Student: The target is an isochorismatase-like domain-containing protein from Lactobacillales.

Target sequence: MNNELLLVIDIQTGTLAPIIGKDKLINNINALIDFFHEHNAPIIFVQQAGYGAISSKVNKTMDDFITKKSKPNAFTSQEFAQTIEKINRKSVVVTGLMSNACVQHTCKGALANGYSVTLISDAHDSVIKPLRKIYNDRLSKQGATTLTTEEYLARK

Starting minibinder: QEEELEELFAGLSEDDIELIMEAYFRLYARMEKRAEEAGDDDPEVYERVLERFNERMDEFLAEVLEALEKQ

The predicted pose of the binder on its target:
């Protein structure tokens, strides 16, 4: 855990509302959040403008980072870019909403900025369910490592 | 049905997927507004909006595919 940080992308009241099966998604994300808290590893909660508060269903604490963005790729946010650089970790573990939008674009942004990317294959989702599997496949071909929540936690 | 949707989306470009997502959110926003006008902020109302949207998903995707074929 010396080199890893967790991204929880756009898990907000407005983004979560239309998601079918959100309990499973939230359970997986919280397992990762709890694991990172246990290991004193950093977490950034990314908040998209216009979609409400970060959901109270995730296990965020006052010690976790919160950064705001207005575009899908979180690296376009100066606040996010400064925060992630200050944290100074080289491996990002990616979760959140939505598979085909902010999750995809931030994964690509992380790869372009020289980060190792682990996409947690069952901890992101979309309103159109096939898109989770499709973007697991596409992002893997573009250089992301994909692991389920269980696989990720078992390796540590 | 899920396998048919996976095959459909696997063949779509990024631009096509973005168009479909834009149309989805326009539809969802209209259904959400109708629920608000009924004076109901109940989470169960939002679940019904999702269920109704999913029931119409096949129609929506057929319309999008038809439009894309005419390009």
């Amino acid at each position: 855990m010396n080199n890893e940080l967790l991204l929880v992308i756009d898990i907000q009241t407005g983004t979560l509302a239309p998601i079918i099966g959100k309990d499973k998604l939230i359970n997986n994300i919280n397992a990762l959040i709890d694991f990172f808290h246990e290991h004193n590893a950093p977490i950034i909660f990314v908040q998209q403008a216009g979609y409400g508060a970060i959901s109270s269903k995730v296990n965020k604490t006052m010690d976790d980072f919160i950064t705001k963005k207005s575009k899908p790729n979180a690296f376009t946010s100066q606040e996010f870019a400064q925060t992630i650089e200050k944290i100074n970790r080289k491996s990002v573990v990616v979760t959140g909403l939505m598979s085909n939008a902010c999750v995809q674009h931030t994964c690509k942004g992380a790869l372009a900025n020289g980060y190792s990317v682990t996409l947690i294959s069952d901890a992101h989702d979309s309103v159109i369910k096939p898109l989770r599997k499709i973007y697991n496949d596409r992002l893997s071909k573009q250089g992301a490592t994909t692991l389920t929540t269980e696989e990720y936690l078992a390796r540590k | 049905q899920e396998e048919e949707l996976e095959e459909l989306f696997a063949g779509l470009s990024e631009d096509d997927i973005e168009l479909i997502m834009e149309a989805y959110f326009r539809l969802y926003a209209r259904m959400e507004k109708r629920a608000e006008e009924a004076g109901d902020d109940d989470p169960e109302v939002y679940e019904r909006v999702l269920e109704r949207f999913n029931e119409r998903m096949d129609e929506f995707l057929a319309e999008v595919l038809e439009a894309l074929e005419k390009q």

Tutor: Everything we say about structures and binding comes from computed predictions, not measurements.

Student: The first trial is E6W/E14L/I17E/M21S. The binder's Glu6 touches the target's Pro130, and Glu14 forms salt bridges with Lys108 and Arg138. Ile17 and Met21 cover target residues including Val127, Ile128, Leu131 and Tyr135. Is this bad news for binding?

Tutor: Yes, predicted binding suffers badly, and no reliable pose emerges. Losing salt bridges while putting polar groups against a greasy surface is probably costly, though no single mutation can be blamed.

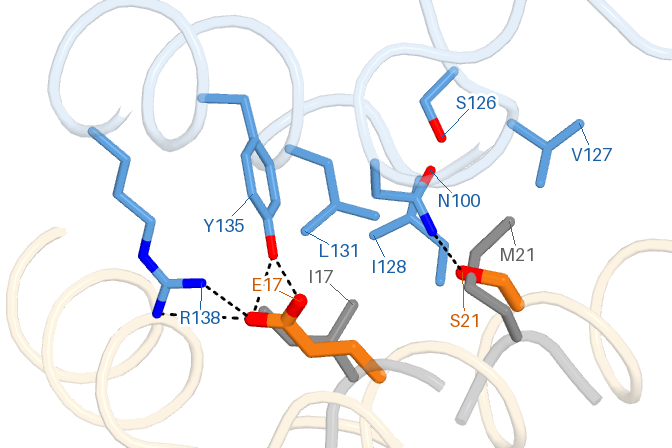
M21S and I17E near the target's Val127, Ile128 and Leu131, with old side chains gray, new ones orange and target residues blue. Here and below, any dashes link polar atoms that lie close in one sampled model; the discussion ignores those that don't recur across predictions.

Student: How does M21Y alone change affinity? Met21, in the binder's second helix, rests on the target's Asn100, Val127 and Ile128.

Tutor: It probably leaves it unchanged, so the parent sequence stays. Tyr21 gains the target's Met98 but loses Ile128, and the binder's Ile17 leaves Asn100. The trade seems even.

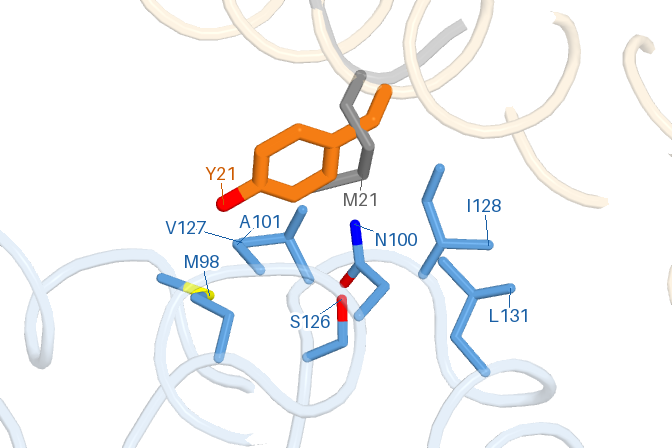
M21Y beside the target's Met98, Asn100 and Val127.

Student: Is F9T/E14K a downgrade from the parent sequence? Phe9, in the first helix, lies on the target's Ile128, Leu131 and Ile134, and Glu14 pairs with Lys108 and Arg138.

Tutor: Yes, a steep predicted downgrade, with no dependable pose. Threonine offers little hydrophobic surface, and lysine would face positive charges. Either could be responsible.

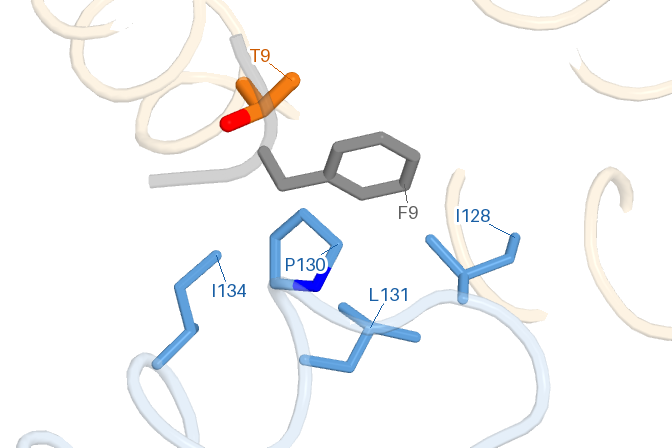
F9T, laid onto the parent's pose, near the target's Ile128, Leu131 and Ile134.

Student: Does A10E/E14K/Y24F/F25Y make the association less stable? Besides Glu14's salt bridges, Ala10's backbone hydrogen-bonds to the target's Arg138, Tyr24 touches Val127, and Phe25 touches Met98 and Val127.

Tutor: Yes, much less stable in the prediction, which cannot place the binder confidently. The charge reversal at 14 is again a suspect, but it is not isolated.

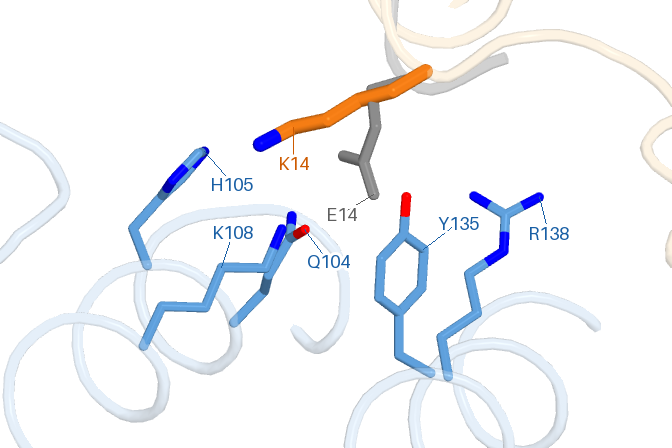
E14K, laid onto the parent's pose, near the target's Lys108 and Arg138.

Student: Is G11R/M21Y a stronger binder than the parent sequence? Gly11 has no stable contact, and Met21 meets the target's Asn100, Val127 and Ile128.

Tutor: No, it is predicted to be equivalent, and is not kept. Arg11 finds no steady partner. Tyr21 adds the target's Met98 and Ala101, but the binder's Glu14 loses its hydrogen bond to Gln104, and Ile17 leaves Asn100. Gains and losses may cancel.

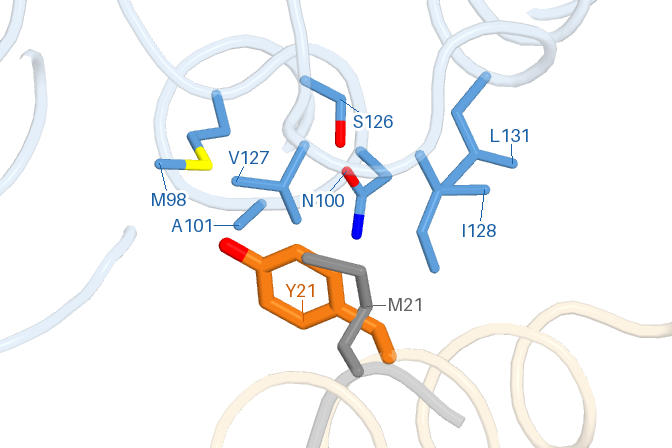
M21Y with the target's Met98, Asn100, Ala101 and Val127.

Student: Is F9L/F25M bad news for binding? Phe9 covers the target's Ile128, Leu131 and Ile134, and Phe25 covers Met98 and Val127.

Tutor: No, good news: predicted binding rises, and this becomes the parent sequence. Leu9 meets the target's Pro130 and Leu131, and Met25 meets Pro18 and Val127. The binder's Glu6 gains a salt bridge with Lys133, and both it and Ala10 reach Ile134, though Met21 loses Asn100. Slimmer hydrophobic side chains may let the helices settle better.

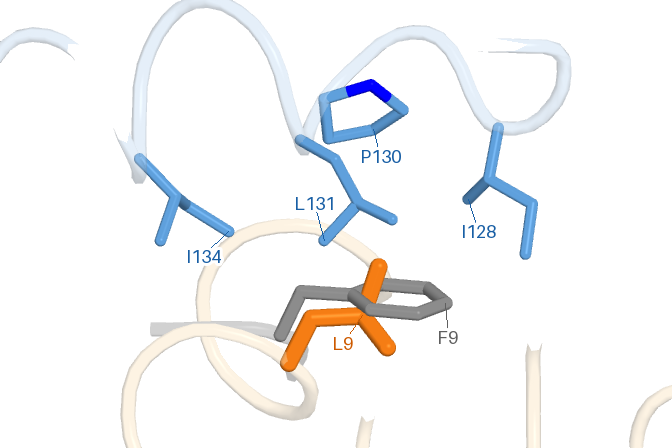
F9L among the target's Pro130, Leu131 and Ile134.

Student: How does L5Y/L9W/L12F/L50S change affinity? Leu5 and Leu9 share the target's Pro130, the backbone of loop residue Leu12 bonds to Arg138, and Leu50 in the third helix touches Pro18.

Tutor: It probably lowers it, so we keep the parent. The pose shifts: Tyr5 meets the target's Ile20 and Lys129, and Trp9 meets Ile128 and Pro130. Phe12 has no steady contact, and Ser50 only grazes the target's Gly14. The large rings may not fit the earlier arrangement.

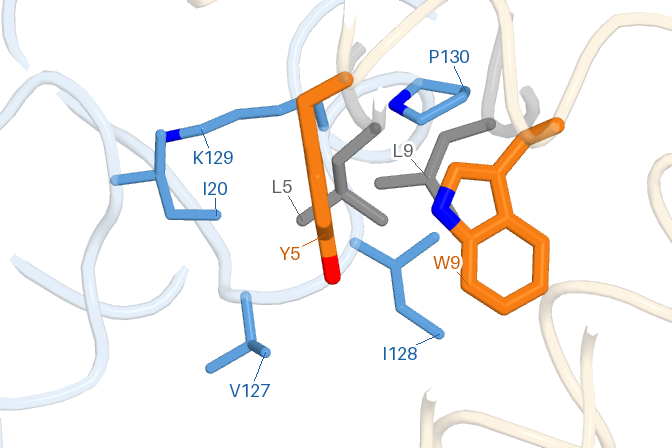
L9W and L5Y, with the old binder laid onto the new pose, near the target's Ile20, Ile128, Lys129 and Pro130.

Student: Should Y24F/Y46W count as a downgrade? Tyr24 lies against the target's Val127 and Ile128 and hydrogen-bonds to Val127's backbone. Tyr46 has no regular contact.

Tutor: No, the prediction is a lateral move, and the parent stays. Phe24 keeps only Ile128, which the binder's Met57 also reaches, while Trp46 remains off the interface. The hydrogen bond appears dispensable.

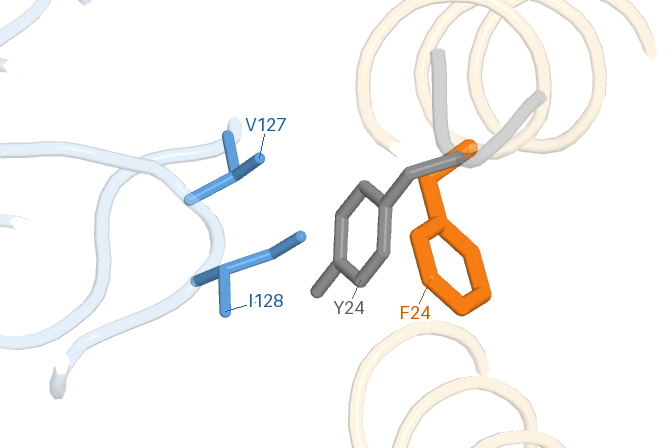
Y24F next to the target's Val127 and Ile128.

Student: Does E6H/N54Y make the association less stable? Glu6 touches the target's Pro130 and Ile134 and pairs with Lys133. Asn54, in the third helix, touches Ile20.

Tutor: No, the modelled association becomes more stable, and both mutations carry forward. His6 keeps the same neighbors without the salt bridge. Tyr54 retains Ile20 and hydrogen-bonds to the backbone of the target's Pro18, while the binder's Tyr24 loses its bond to Val127. Tyrosine's longer reach may help, but the two effects cannot be separated.

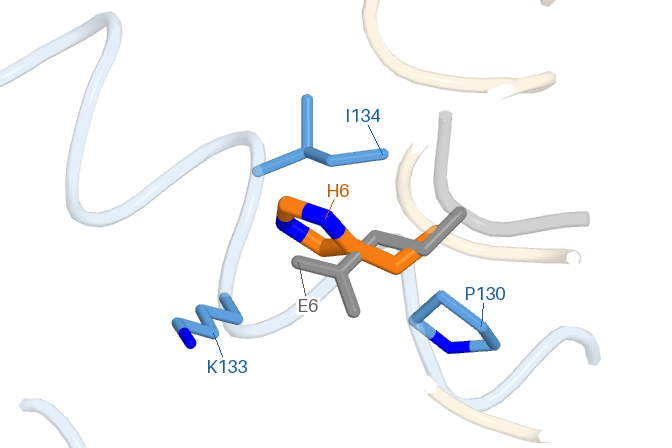
E6H beside the target's Pro130, Lys133 and Ile134.

Student: Is L9E/M25T stronger than the parent sequence? Leu9 sits on the target's Pro130, and Met25 on Pro18 and Val127.

Tutor: No, it is predicted to be far weaker, with no trustworthy pose. Glutamate would put charge against a nonpolar patch, and threonine may be too short to replace methionine.

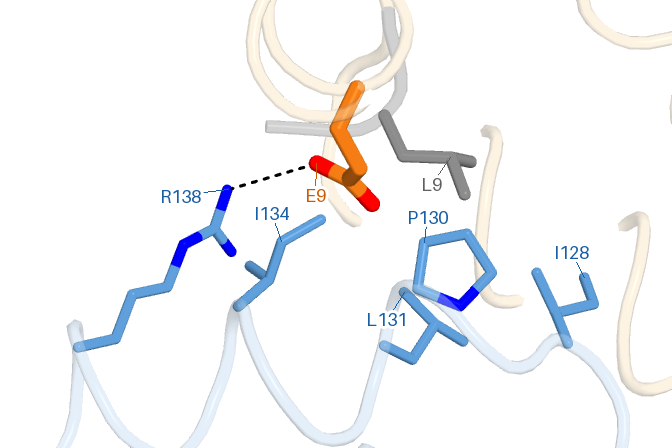
L9E near the target's Pro130, Leu131 and Ile134.

Student: Is Y46F bad news for binding? Tyr46, in the third helix, makes no lasting contact with the target.

Tutor: No, very good news: predicted binding rises sharply, making this the parent sequence. Phe46 has no steady contact either, so the interface does not explain it. Removing the hydroxyl might improve the binder's own packing, but that is a guess.

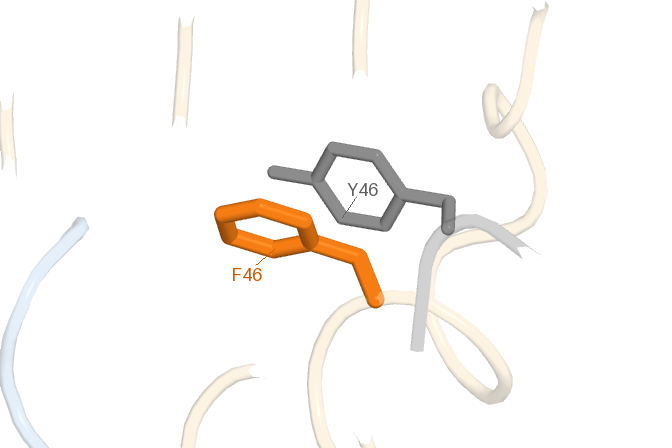
Y46F, with no target residue near enough to draw.

Student: How does L9N/Y54P change affinity? Leu9 touches the target's Pro130, while Tyr54 bonds to Pro18's backbone and rests on Ile20 and Val127.

Tutor: It probably lowers it greatly, and the pose becomes uncertain. Asparagine is a polar replacement at a greasy site. Proline removes the tyrosine's ring and hydroxyl and may kink the third helix.

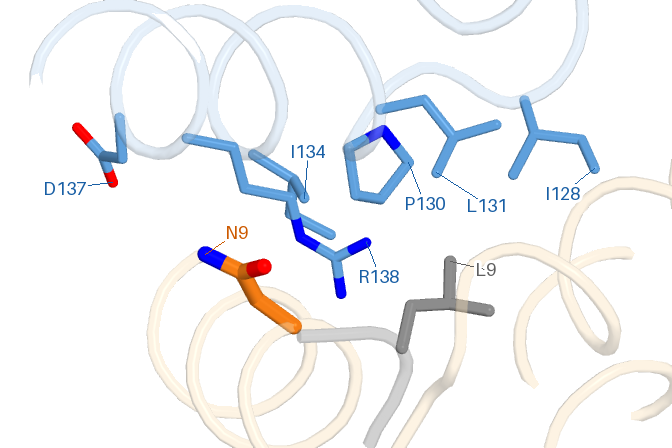
L9N, laid onto the parent's pose, near the target's Pro130, Leu131 and Ile134.

Student: Is I17V/I20R a downgrade? The binder's Ile17 contacts the target's Asn100, Leu131 and Tyr135, and the binder's own Ile20 just brushes Ile128.

Tutor: Yes, a large computed downgrade, without a convincing pose. Valine may leave a gap, or arginine may bring bulk and charge too near the hydrophobic surface.

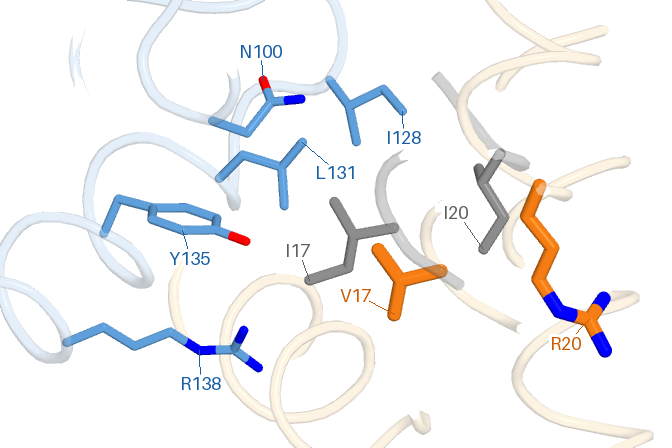
I17V and I20R, laid onto the parent's pose, near the target's Ile128, Leu131 and Tyr135.

Student: Does L12D/E14Q make the association less stable? Leu12's backbone bonds to the target's Arg138, and Glu14 pairs with Lys108.

Tutor: Yes, it is predicted to be far less stable, and no clear pose remains. Glutamine keeps glutamate's shape but cannot form a salt bridge, so the charge may matter. Aspartate could also disturb the binder's loop.

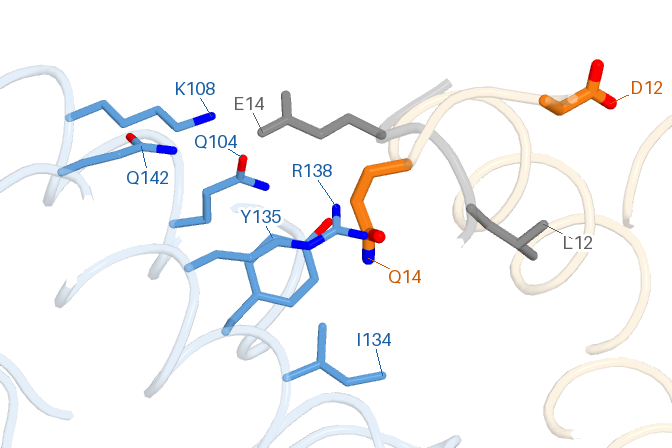
E14Q and L12D, laid onto the parent's pose, near the target's Lys108, Tyr135 and Arg138.

Student: Is L5F/E47G a stronger binder? Leu5 leans on the target's Pro130, and Glu47 skims the target's Ile20.

Tutor: No, much weaker by prediction. Phe5 adds Ile128 and the binder's Leu9 gains Ile134, but Gly47 has no steady contact. The binder's His6, Leu50 and Glu51 lose the target's Lys133, Pro18 and Ile20, respectively. The ring may displace the binder, or glycine may loosen the third helix.

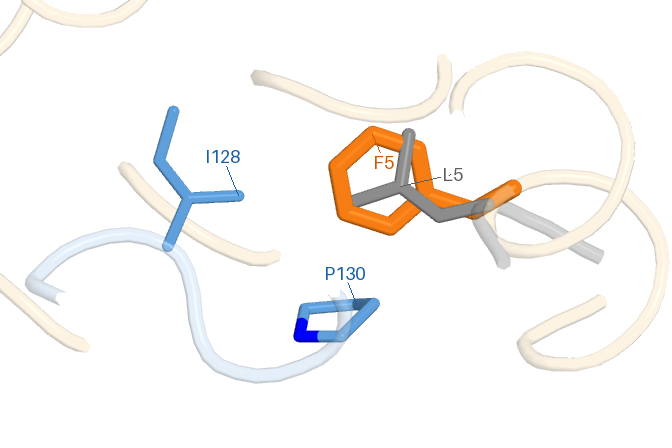
L5F by the target's Ile128 and Pro130.

Student: Is M21Y/M31F/E47D/V49G bad news? Met21 now touches the target's Met98 and Val127, Glu47 skims Ile20, and Met31 and Val49 have no consistent contacts.

Tutor: No, good news: predicted binding rises, and all four enter the parent sequence. Tyr21 adds the target's Asn100 and Ala101, and Asp47 forms a salt bridge with Lys22. Phe31 and Gly49 stay off the interface. The binder's Glu2 gains Pro130 and Tyr28 gains Ala17, while Ile17 loses Asn100. The salt bridge could help, especially as M21Y was neutral earlier, but no mutation is isolated here.

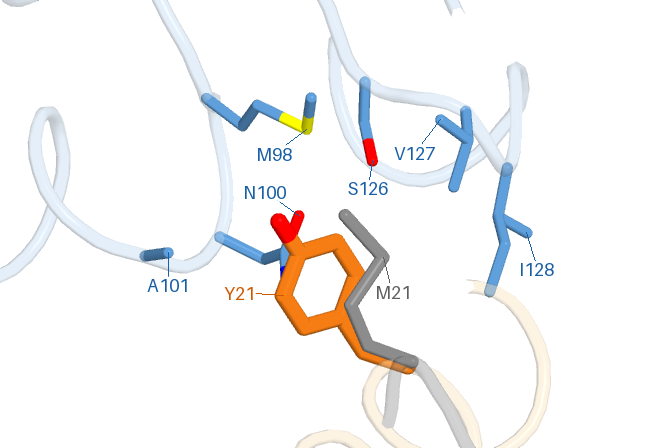
M21Y against the target's Met98, Asn100, Ala101 and Val127.

Student: How does L9F, restoring the starting residue, change affinity? Leu9 touches the target's Pro130.

Tutor: It probably lowers it, so leucine stays. Phe9 regains the target's Ile128, Leu131 and Ile134, but the binder's Glu2 loses Pro130. The ring may hold the first helix in a poorer position despite its broader contact. This hints that F9L contributed to the earlier gain.

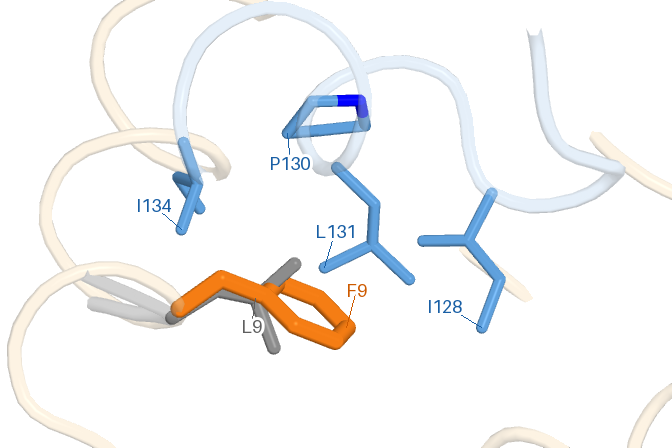
L9F among the target's Ile128, Pro130, Leu131 and Ile134.

Student: Is L5I/Y21P a downgrade? Leu5 touches the target's Pro130, and Tyr21 spans Met98, Asn100, Ala101 and Val127.

Tutor: Yes, a severe predicted downgrade, with no credible pose. Proline probably disrupts the second helix as well as removing the ring, though isoleucine may contribute too.

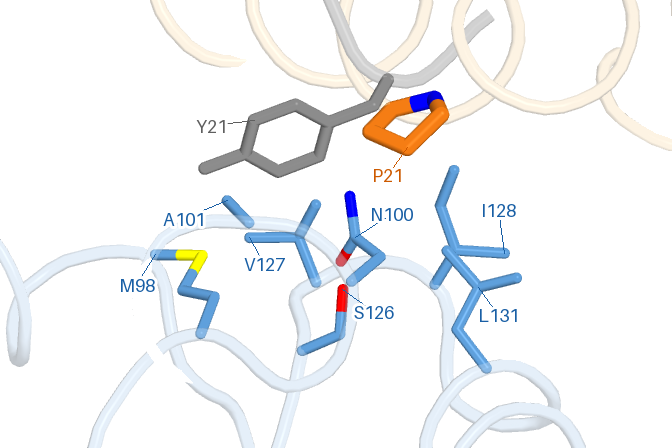
Y21P, laid onto the parent's pose, near the target's Met98, Asn100 and Val127.

Student: Which design comes out best overall?

Tutor: The one carrying E6H/F9L/M21Y/F25M/M31F/Y46F/E47D/V49G/N54Y. It is predicted to bind far better than the start, with a confidently modelled interface.

Final sequence: QEEELHELLAGLSEDDIELIYEAYMRLYARFEKRAEEAGDDDPEVFDRGLERFYERMDEFLAEVLEALEKQ

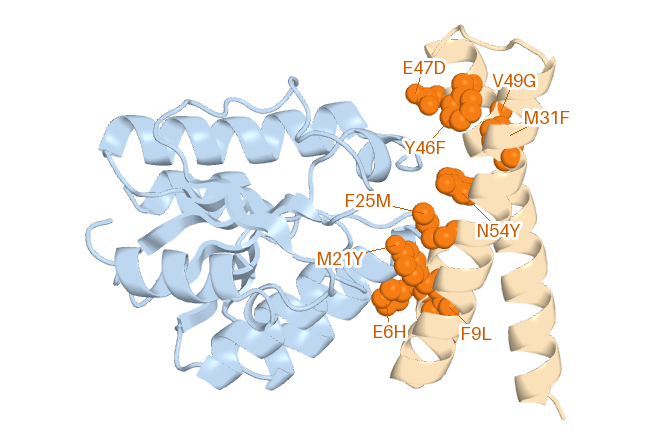
The whole final complex, with the target pale blue, the binder pale orange and side chains that differ from the start as orange spheres.

Student: What does this target want from a binder?

Tutor: The predictions favor hydrophobic coverage with charged partners at its edges. In the binder's first helix, Leu5, His6 and Leu9 gather around the target's Pro130, with leucine preferred to phenylalanine at 9. The backbones of binder residues 10 and 12 bond to the target's Arg138, and an acidic Glu14 suits the basic patch of Arg138 and Lys108.

In the second helix, Ile17 covers the target's Leu131 and Tyr135. Methionine or tyrosine at 21, an aromatic ring at 24 and Met25 cover the area around the target's Val127. The binder's Tyr28, Leu50 and Tyr54 meet the target's Pro18, and Asp47 pairs with its Lys22. Away from the interface, phenylalanine is strongly favored over tyrosine at binder position 46.

The predictions argue against polar residues at binder position 9, aromatic rings at 5, losing the acid at 14, shrinking or charging Ile17, and prolines within the helices. Those warnings come from combined mutations, so each is less certain than the single-mutation results at 9, 21 and 46.